Client: The target is the aldehyde-activating protein from Alteromonadaceae.

Target sequence: MSKSGSCLCGEVEVHASQVEEGVGACHCSMCRKWSGGPFYAAHCGTSVTFKGEDAITRFASSAWGERGFCHRCGTHLFFQHVESGAYFIPAGIFNDNSLKLESEIFTDEKGSYYALDADSIKMTGAEFIASMEKGE

Starting minibinder sequence: GRPPPSTPEDRVADRARKRALVRRAVRRLRELRVLLRAAKAAGSEEARREIIRIRQEVYSLAFFYKYEGASSKEARELLLELLDLLQQ

In silico complex, binder last:
């Protein structure tokens, strides 16, 4: 399903043609620092385009991942997996209640100052890693 | 991600690509384990900044393995060890 949104100031528009319906919340300390709470990630694959892309600042947080935000208003726009090109976009960018919180990861790193009242699949960081497919 | 492979030849190439990525990631995970242990032992301001960088890379690799479907037993074990070290 396709969805669109913008940063707070409107300078950047985000258009995603294939947005997964299930939102994953990441409670890890890195995501909490970036988002100010859990990162509510909508998985959009590679079918993402931007208007106003010159206003996007990218931070290479690692060799494997990049985070983007609007340089004018600071709105956090995506985490992008570098090798695949896949985008994870904060669900709030789309502001679309058809998105549903489906899973939560790194629940053992969740801040004590909040709780999510959702029927979601919950995994600690270790459980998340243990759930990975074997690639041998 | 990349489009799903649609032919037998595409499936063979895709599996080879994934194996190469896993090997690179495992080598990096082994390296990060060494770097993280050294940084924790040093305790300096530079070491604390290095731990922040290592954390970002470890979590990015965990997401890579999950969403690319390319993990291995060794990669999973290294990720679990690194996660434990990062939480200490």
């Amino acid at each position: 399903m396709s969805k669109s949104g913008s940063c707070l100031c409107g300078e950047v528009e985000v258009h995603a043609s294939q947005v997964e319906e299930g939102v994953g919340a990441c409670h890890c300390s890195m995501c909490r620092k970036w988002s100010g709470g859990p990162f509510y990630a909508a998985h959009c694959g590679t079918s993402v385009t931007f208007k106003g892309e010159d206003a996007i600042t990218r931070f290479a947080s690692s060799a494997w991942g990049e985070r983007g935000f609007c340089h004018r208003c600071g709105t956090h726009l995506f985490f992008q997996h570098v090798e695949s090109g896949a985008y994870f976009i904060p669900a709030g960018i789309f502001n679309d209640n058809s998105l549903k919180l489906e899973s939560e990861i790194f629940t053992d790193e969740k801040g004590s100052y909040y709780a999510l009242d959702a029927d979601s699949i919950k995994m600690t960081g270790a459980e998340f890693i243990a759930s990975m497919e074997k690639g041998e | 991600g990349r489009p799903p492979p649609s032919t037998p030849e595409d499936r063979v190439a895709d599996r080879a690509r994934k194996r190469a990525l896993v090997r690179r990631a495992v080598r990096r995970l082994r390296e990060l384990r060494v770097l993280l242990r050294a940084a924790k032992a040093a305790g300096s301001e530079e070491a604390r900044r290095e731990i922040i960088r290592i954390r970002q890379e470890v979590y990015s690799l965990a997401f890579f393995y999950k969403y690319e479907g390319a993990s291995s037993k060794e990669a999973r074990e290294l990720l679990l060890e690194l996660l434990d070290l990062l939480q200490q």

Consultant: Nothing here rests on measurement; every structure and every effect on binding is predicted.

Client: What does glycine in place of the binder's Ser6 do?

Consultant: Predicted affinity is essentially unchanged. The position lies in a loop, and neither serine nor glycine keeps up a contact with the target, so there is little at the interface to gain or lose. The starting design remains the incumbent, the best so far and the basis for the next mutant.

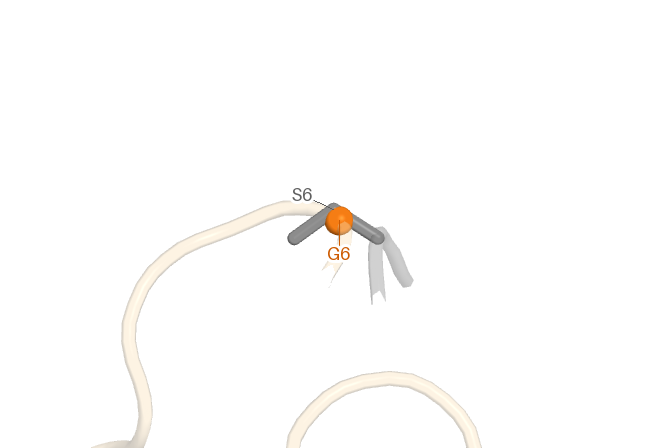
Glycine (orange) in place of Ser6 (gray), with target residues, blue in close-ups, too distant to be drawn. In every panel, a dashed line is a polar contact in that particular model; the description keeps to bonds found in a majority of the models.

Client: And isoleucine in place of Leu80, in the third helix?

Consultant: This mutant is predicted to bind about as well as the incumbent, which stays. Leucine rests against the target's Ala126 and Ile129, while isoleucine reaches only Ile129. The two side chains share their size and hydrophobic character, which may be enough here.

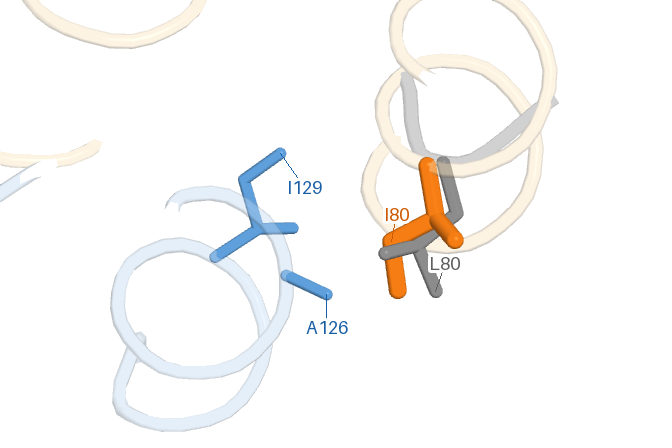
Isoleucine in place of Leu80, with the target's Ala126 and Ile129.

Client: What about phenylalanine in place of Tyr67, in the second helix?

Consultant: No real change in affinity is expected, so tyrosine is retained. Both rings lie against the target's Phe88, and phenylalanine also meets its His43. That suggests the tyrosine hydroxyl contributes little in this setting.

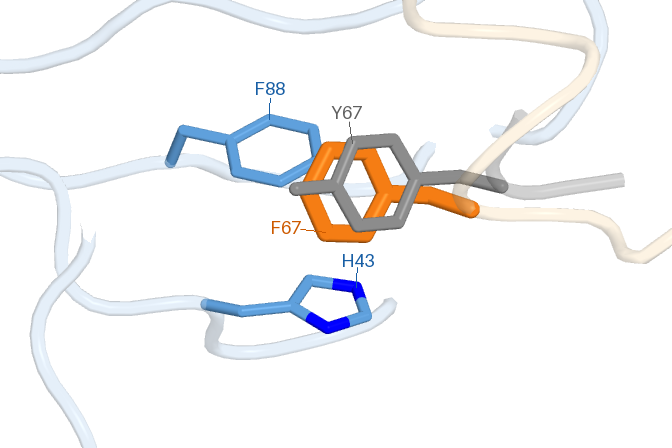
Phenylalanine in place of Tyr67, with the target's His43 and Phe88.

Client: How does glutamine in place of Leu79 fare?

Consultant: It comes out level in predicted binding and is not carried forward. From the third helix, leucine touches the target's Ile129 and Met132; glutamine keeps only Ile129. Its methylene groups may supply enough nonpolar surface to stand in for leucine, despite the polar tip.

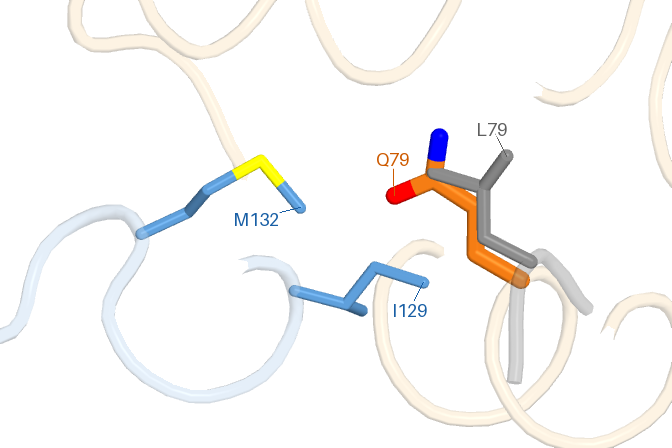
Glutamine in place of Leu79, with the target's Ile129 and Met132.

Client: What happens with glutamate in place of Ser60, in the second helix?

Consultant: That mutation is expected to enhance affinity greatly. Serine hydrogen-bonds to the target's Ser62 and touches its Trp64. Glutamate reaches further into the target, forming a salt bridge with Arg67, hydrogen-bonding to Ser61, Ser62 and the backbone of Gly65, and lying against Phe79. A site that offers both hydrogen-bond donors and a positive charge suits a carboxylate, which probably explains the gain. Nearby, the binder's Phe63 now meets the target's Phe79, His81 and Phe88. This mutant becomes the incumbent.

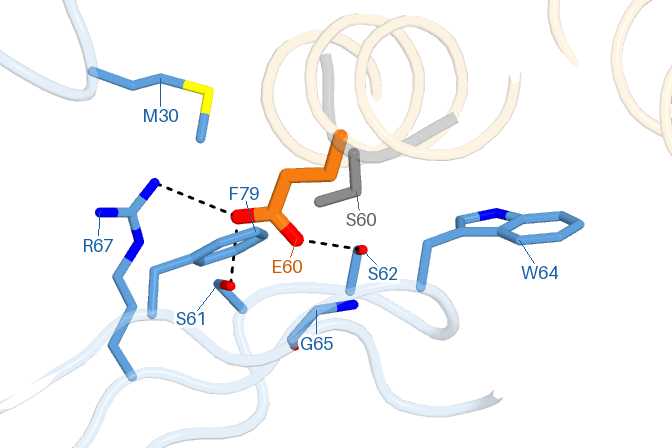
Glutamate in place of Ser60, with target residues including Ser61, Ser62, Trp64, Gly65, Arg67 and Phe79.

Client: And valine in place of the binder's Phe64?

Consultant: The result is a poorer predicted binder, so phenylalanine stays. Its ring extends from the second helix to the target's Trp64, His81 and Glu83, whereas valine touches Phe79 and His81. The binder's Glu60 also loses its hydrogen bond to the backbone of the target's Gly65. The cost in this design may come from that disturbance next door as much as from the missing ring.

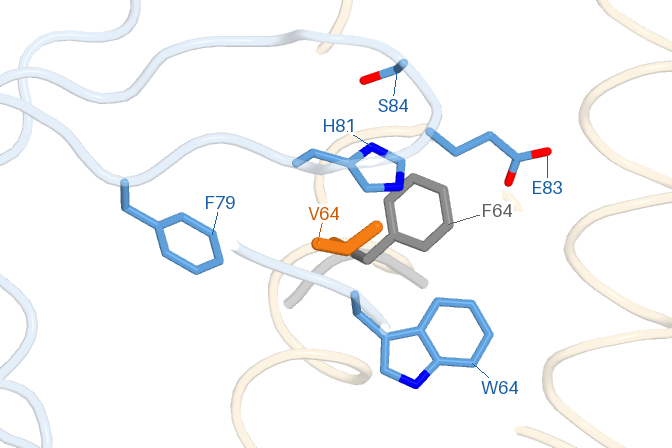
Valine in place of Phe64, with the target's Trp64, Phe79, His81, Glu83 and Ser84.

Client: What of its neighbor, with glutamine in place of Phe63?

Consultant: This is a better predicted binder, and it takes over as the incumbent. Phenylalanine sits against the target's Phe79, His81 and Phe88; glutamine leaves that group and contacts Phe128. The binder's Tyr67 also trades the target's His43 for Ser84. These contacts do not readily explain the gain, though a slimmer, more flexible side chain might be easier to accommodate one turn from the binder's Glu60.

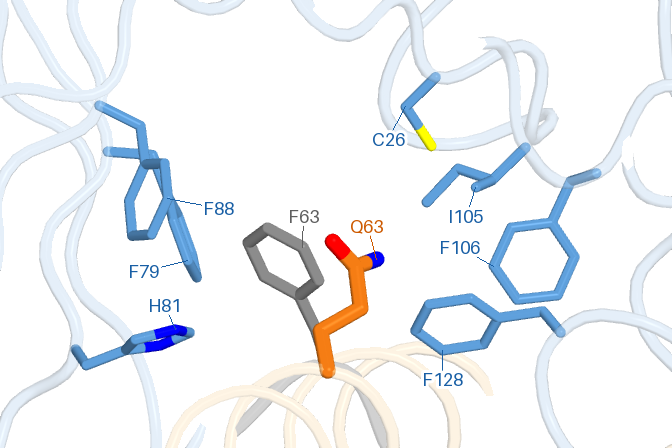
Glutamine in place of Phe63, with target residues including Phe79, His81, Phe88 and Phe128.

Client: How about asparagine in place of Gln56, earlier in that helix?

Consultant: Predicted affinity hardly moves, and the incumbent stands. Glutamine touches the target's Met30 and Ser61, while the shorter asparagine keeps only Met30. A new hydrogen bond from the binder's Tyr59 to the target's Ser29 may help offset the lost reach.

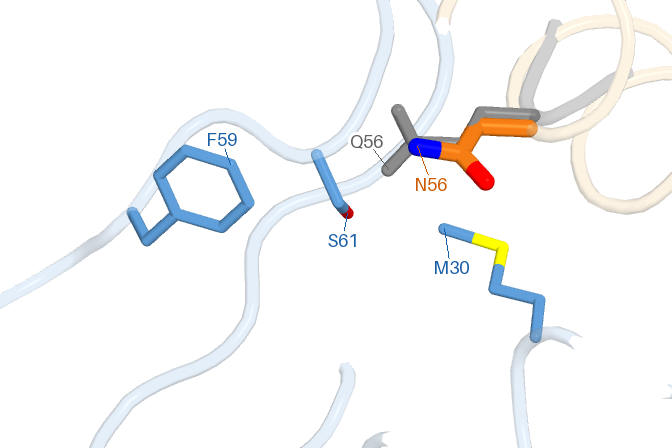
Asparagine in place of Gln56, with the target's Met30, Phe59 and Ser61.

Client: What does glycine in place of Leu61 do?

Consultant: It is expected to reduce affinity sharply, so leucine is kept. Leucine lies against the target's Trp64, which glycine scarcely grazes. The binder's Glu57 also loses its hold on that tryptophan, hydrogen bond included, along with its contact with the target's Ser62. The likely cause is the loss of a snug surface around the indole ring. Glycine also favors helices poorly and may loosen the second helix where it meets the target.

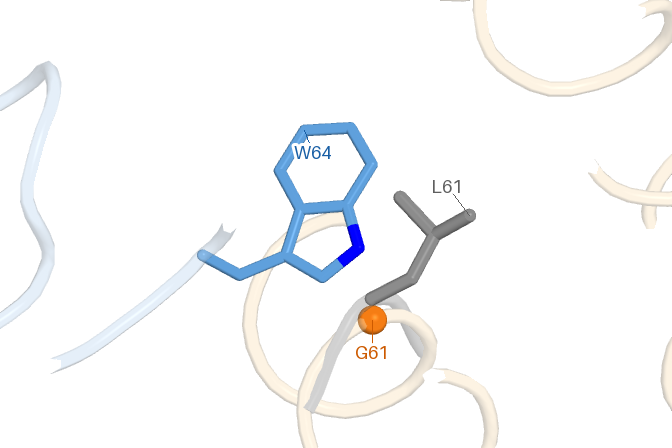
Glycine in place of Leu61, with the target's Trp64.

Client: And arginine in place of Tyr59, on the same helix?

Consultant: That makes a far poorer predicted binder, and the incumbent is unchanged. Tyrosine fits against the target's Cys28, Met30, Phe106 and Glu109, and hydrogen-bonds to that glutamate. Arginine keeps the same neighbors and forms a salt bridge with Glu109, so the contacts alone do not account for the drop. Plausibly, this largely nonpolar site suits a rigid ring with a polar tip, and the salt bridge cannot repay the cost of stripping water from a charged group.

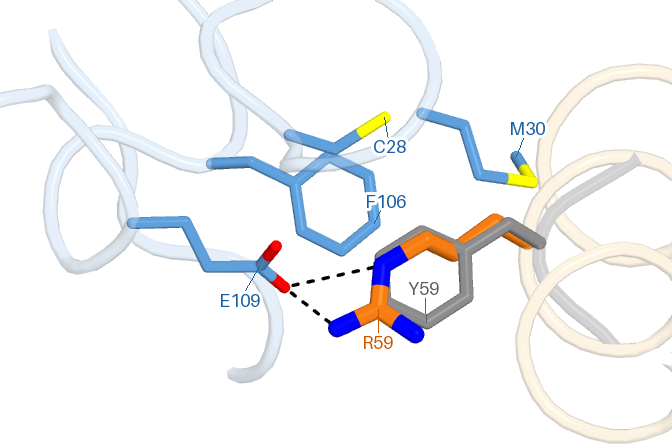
Arginine in place of Tyr59, with the target's Cys28, Met30, Phe106 and Glu109.

Client: What about methionine in place of Arg76, in the third helix?

Consultant: The two are comparable in predicted affinity, and arginine remains. It contacts the target's Ile129 and Met132, while methionine contacts Ile129, Ala130 and Glu133. Either long side chain can apparently lie along this target helix, and the positive charge seems dispensable.

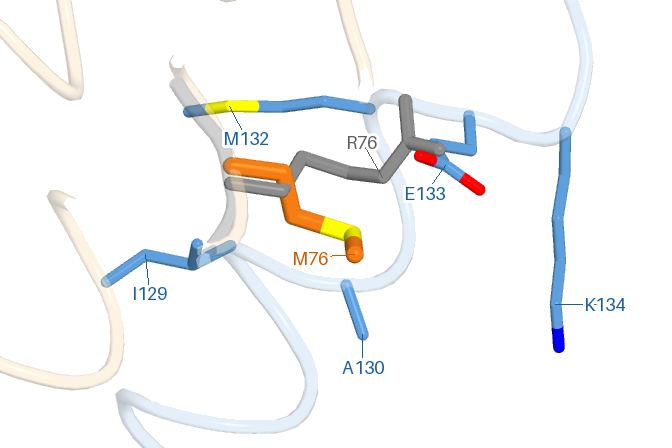
Methionine in place of Arg76, with the target's Ile129, Ala130, Met132, Glu133 and Lys134.

Client: How does methionine in place of Tyr65 fare?

Consultant: The mutation is expected to enhance affinity and is carried into the new incumbent. Both residues reach from the second helix to the target's Met132. The difference appears at the binder's loop residue Ser71, which now touches that same target methionine and hydrogen-bonds to its backbone, as well as to the target's Glu136. Replacing a bulky ring with a flexible chain may let the loop settle closer.

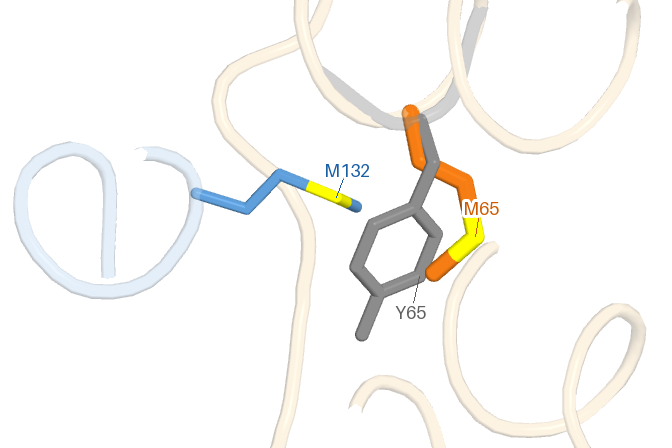
Methionine in place of Tyr65, with the target's Met132.

Client: On this incumbent, what does valine in place of Phe64 do?

Consultant: This time predicted binding is about the same, and phenylalanine is retained. Of the ring's target partners, Trp64, His81 and Glu83, valine keeps only His81. However, the binder's Leu21 gains contact with the target's Trp64, and the binder's Glu60 keeps its hydrogen bonds. The price of removing this ring therefore seems to depend on the surrounding design.

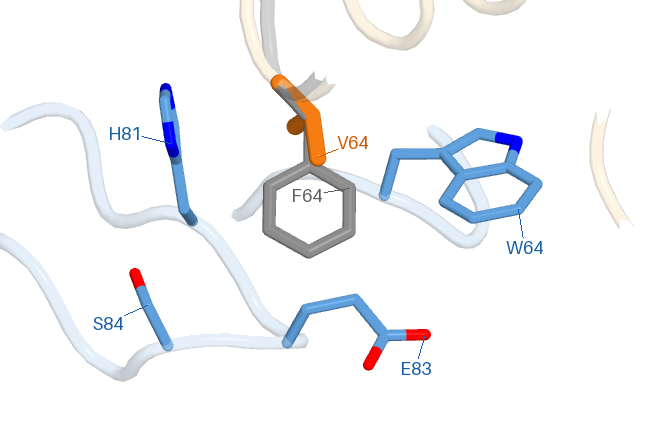
Valine in place of Phe64, with the target's Trp64, His81, Glu83 and Ser84.

Client: And asparagine in place of Gln56, now that the binder has Met65?

Consultant: Again, affinity is expected to stay much as it is, so the incumbent holds. As before, shortening the side chain gives up the target's Ser61 and preserves Met30, while the binder's Tyr59 gains a hydrogen bond to the target's Ser29. Either amide appears acceptable.

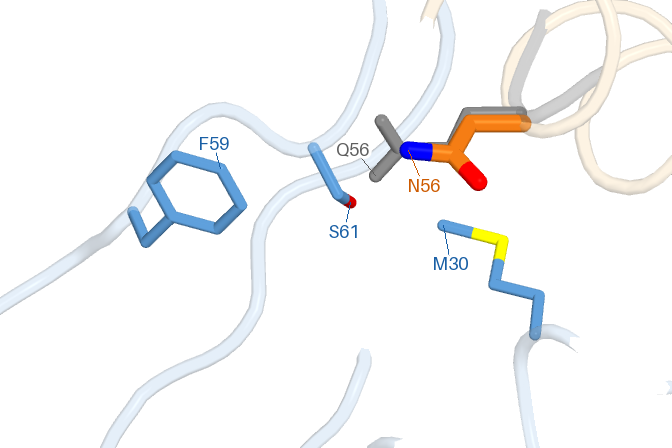
Asparagine in place of Gln56, with the target's Met30, Phe59 and Ser61.

Client: What happens with asparagine in place of Arg55?

Consultant: The mutant is neither a better nor a poorer predicted binder, and it is not adopted. Arginine leans from the second helix onto the target's Met30, whereas asparagine only brushes Ser29. The binder's Gln56 and Tyr59 also cover that methionine, which may make the arginine redundant.

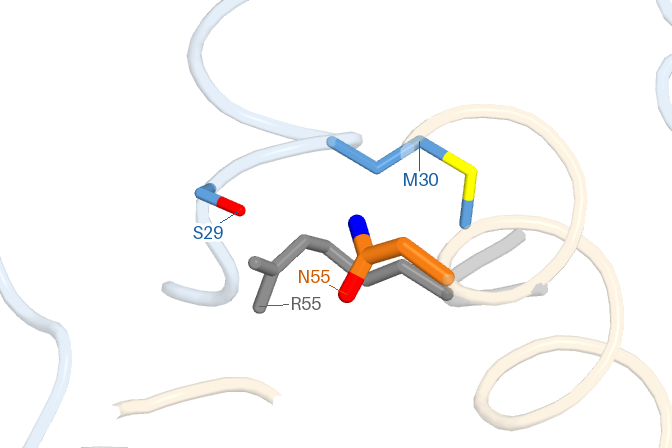
Asparagine in place of Arg55, with the target's Ser29 and Met30.

Client: And valine in place of Arg24, in the first helix?

Consultant: There is no appreciable shift in predicted affinity, so the incumbent stays. Arginine forms a salt bridge with the target's Glu83; valine gives that up and makes only glancing contact with its Trp64. Salt bridges often yield little when water competes for both charges, and that may apply here.

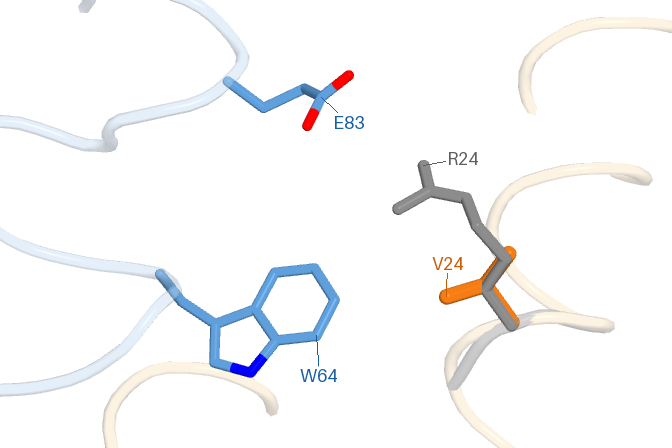
Valine in place of Arg24, with the target's Trp64 and Glu83.

Client: Which design comes out best overall?

Consultant: The one with glutamate in place of Ser60, glutamine in place of Phe63 and methionine in place of Tyr65. It is a far better predicted binder than the start, and its interface is modelled with confidence.

Its sequence: GRPPPSTPEDRVADRARKRALVRRAVRRLRELRVLLRAAKAAGSEEARREIIRIRQEVYELAQFMKYEGASSKEARELLLELLDLLQQ

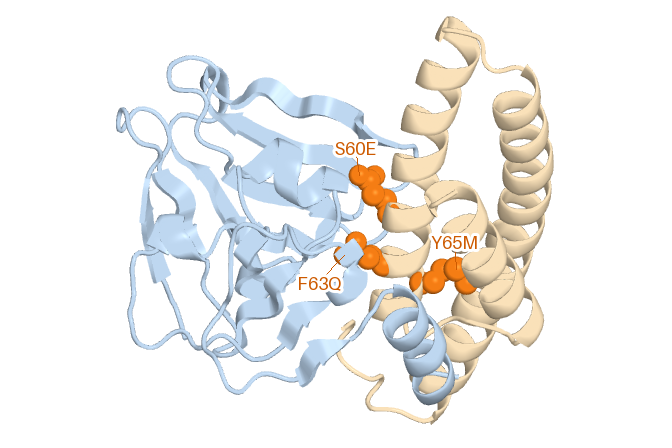
The whole final complex, with the target pale blue, the binder pale orange and the side chains that differ from the start as orange spheres.

Client: So what does this target want from a binder?

Consultant: The predictions favor an interface carried by the binder's second helix. At position 60 they favor glutamate, whose carboxylate reaches the target's Arg67, Ser61, Ser62 and Gly65 backbone. On either side, they favor tyrosine at 59, facing the target's Cys28, Met30, Phe106 and Glu109, and a hydrophobic helix former such as leucine at 61, against the target's Trp64. Further along the binder, flexible glutamine at 63 and methionine at 65 are preferred to the starting aromatic residues, while phenylalanine is the safer choice at 64.

The binder's third helix adds mostly nonpolar contact around the target's Ile129, and it tolerates the individual mutations at 76, 79 and 80. There is similar latitude at binder positions 24, 55, 56 and 67. The predictions argue most strongly against glycine at 61 and arginine at 59, even though the latter offers a salt bridge. They favor a charge where the surrounding site also suits it, as at position 60.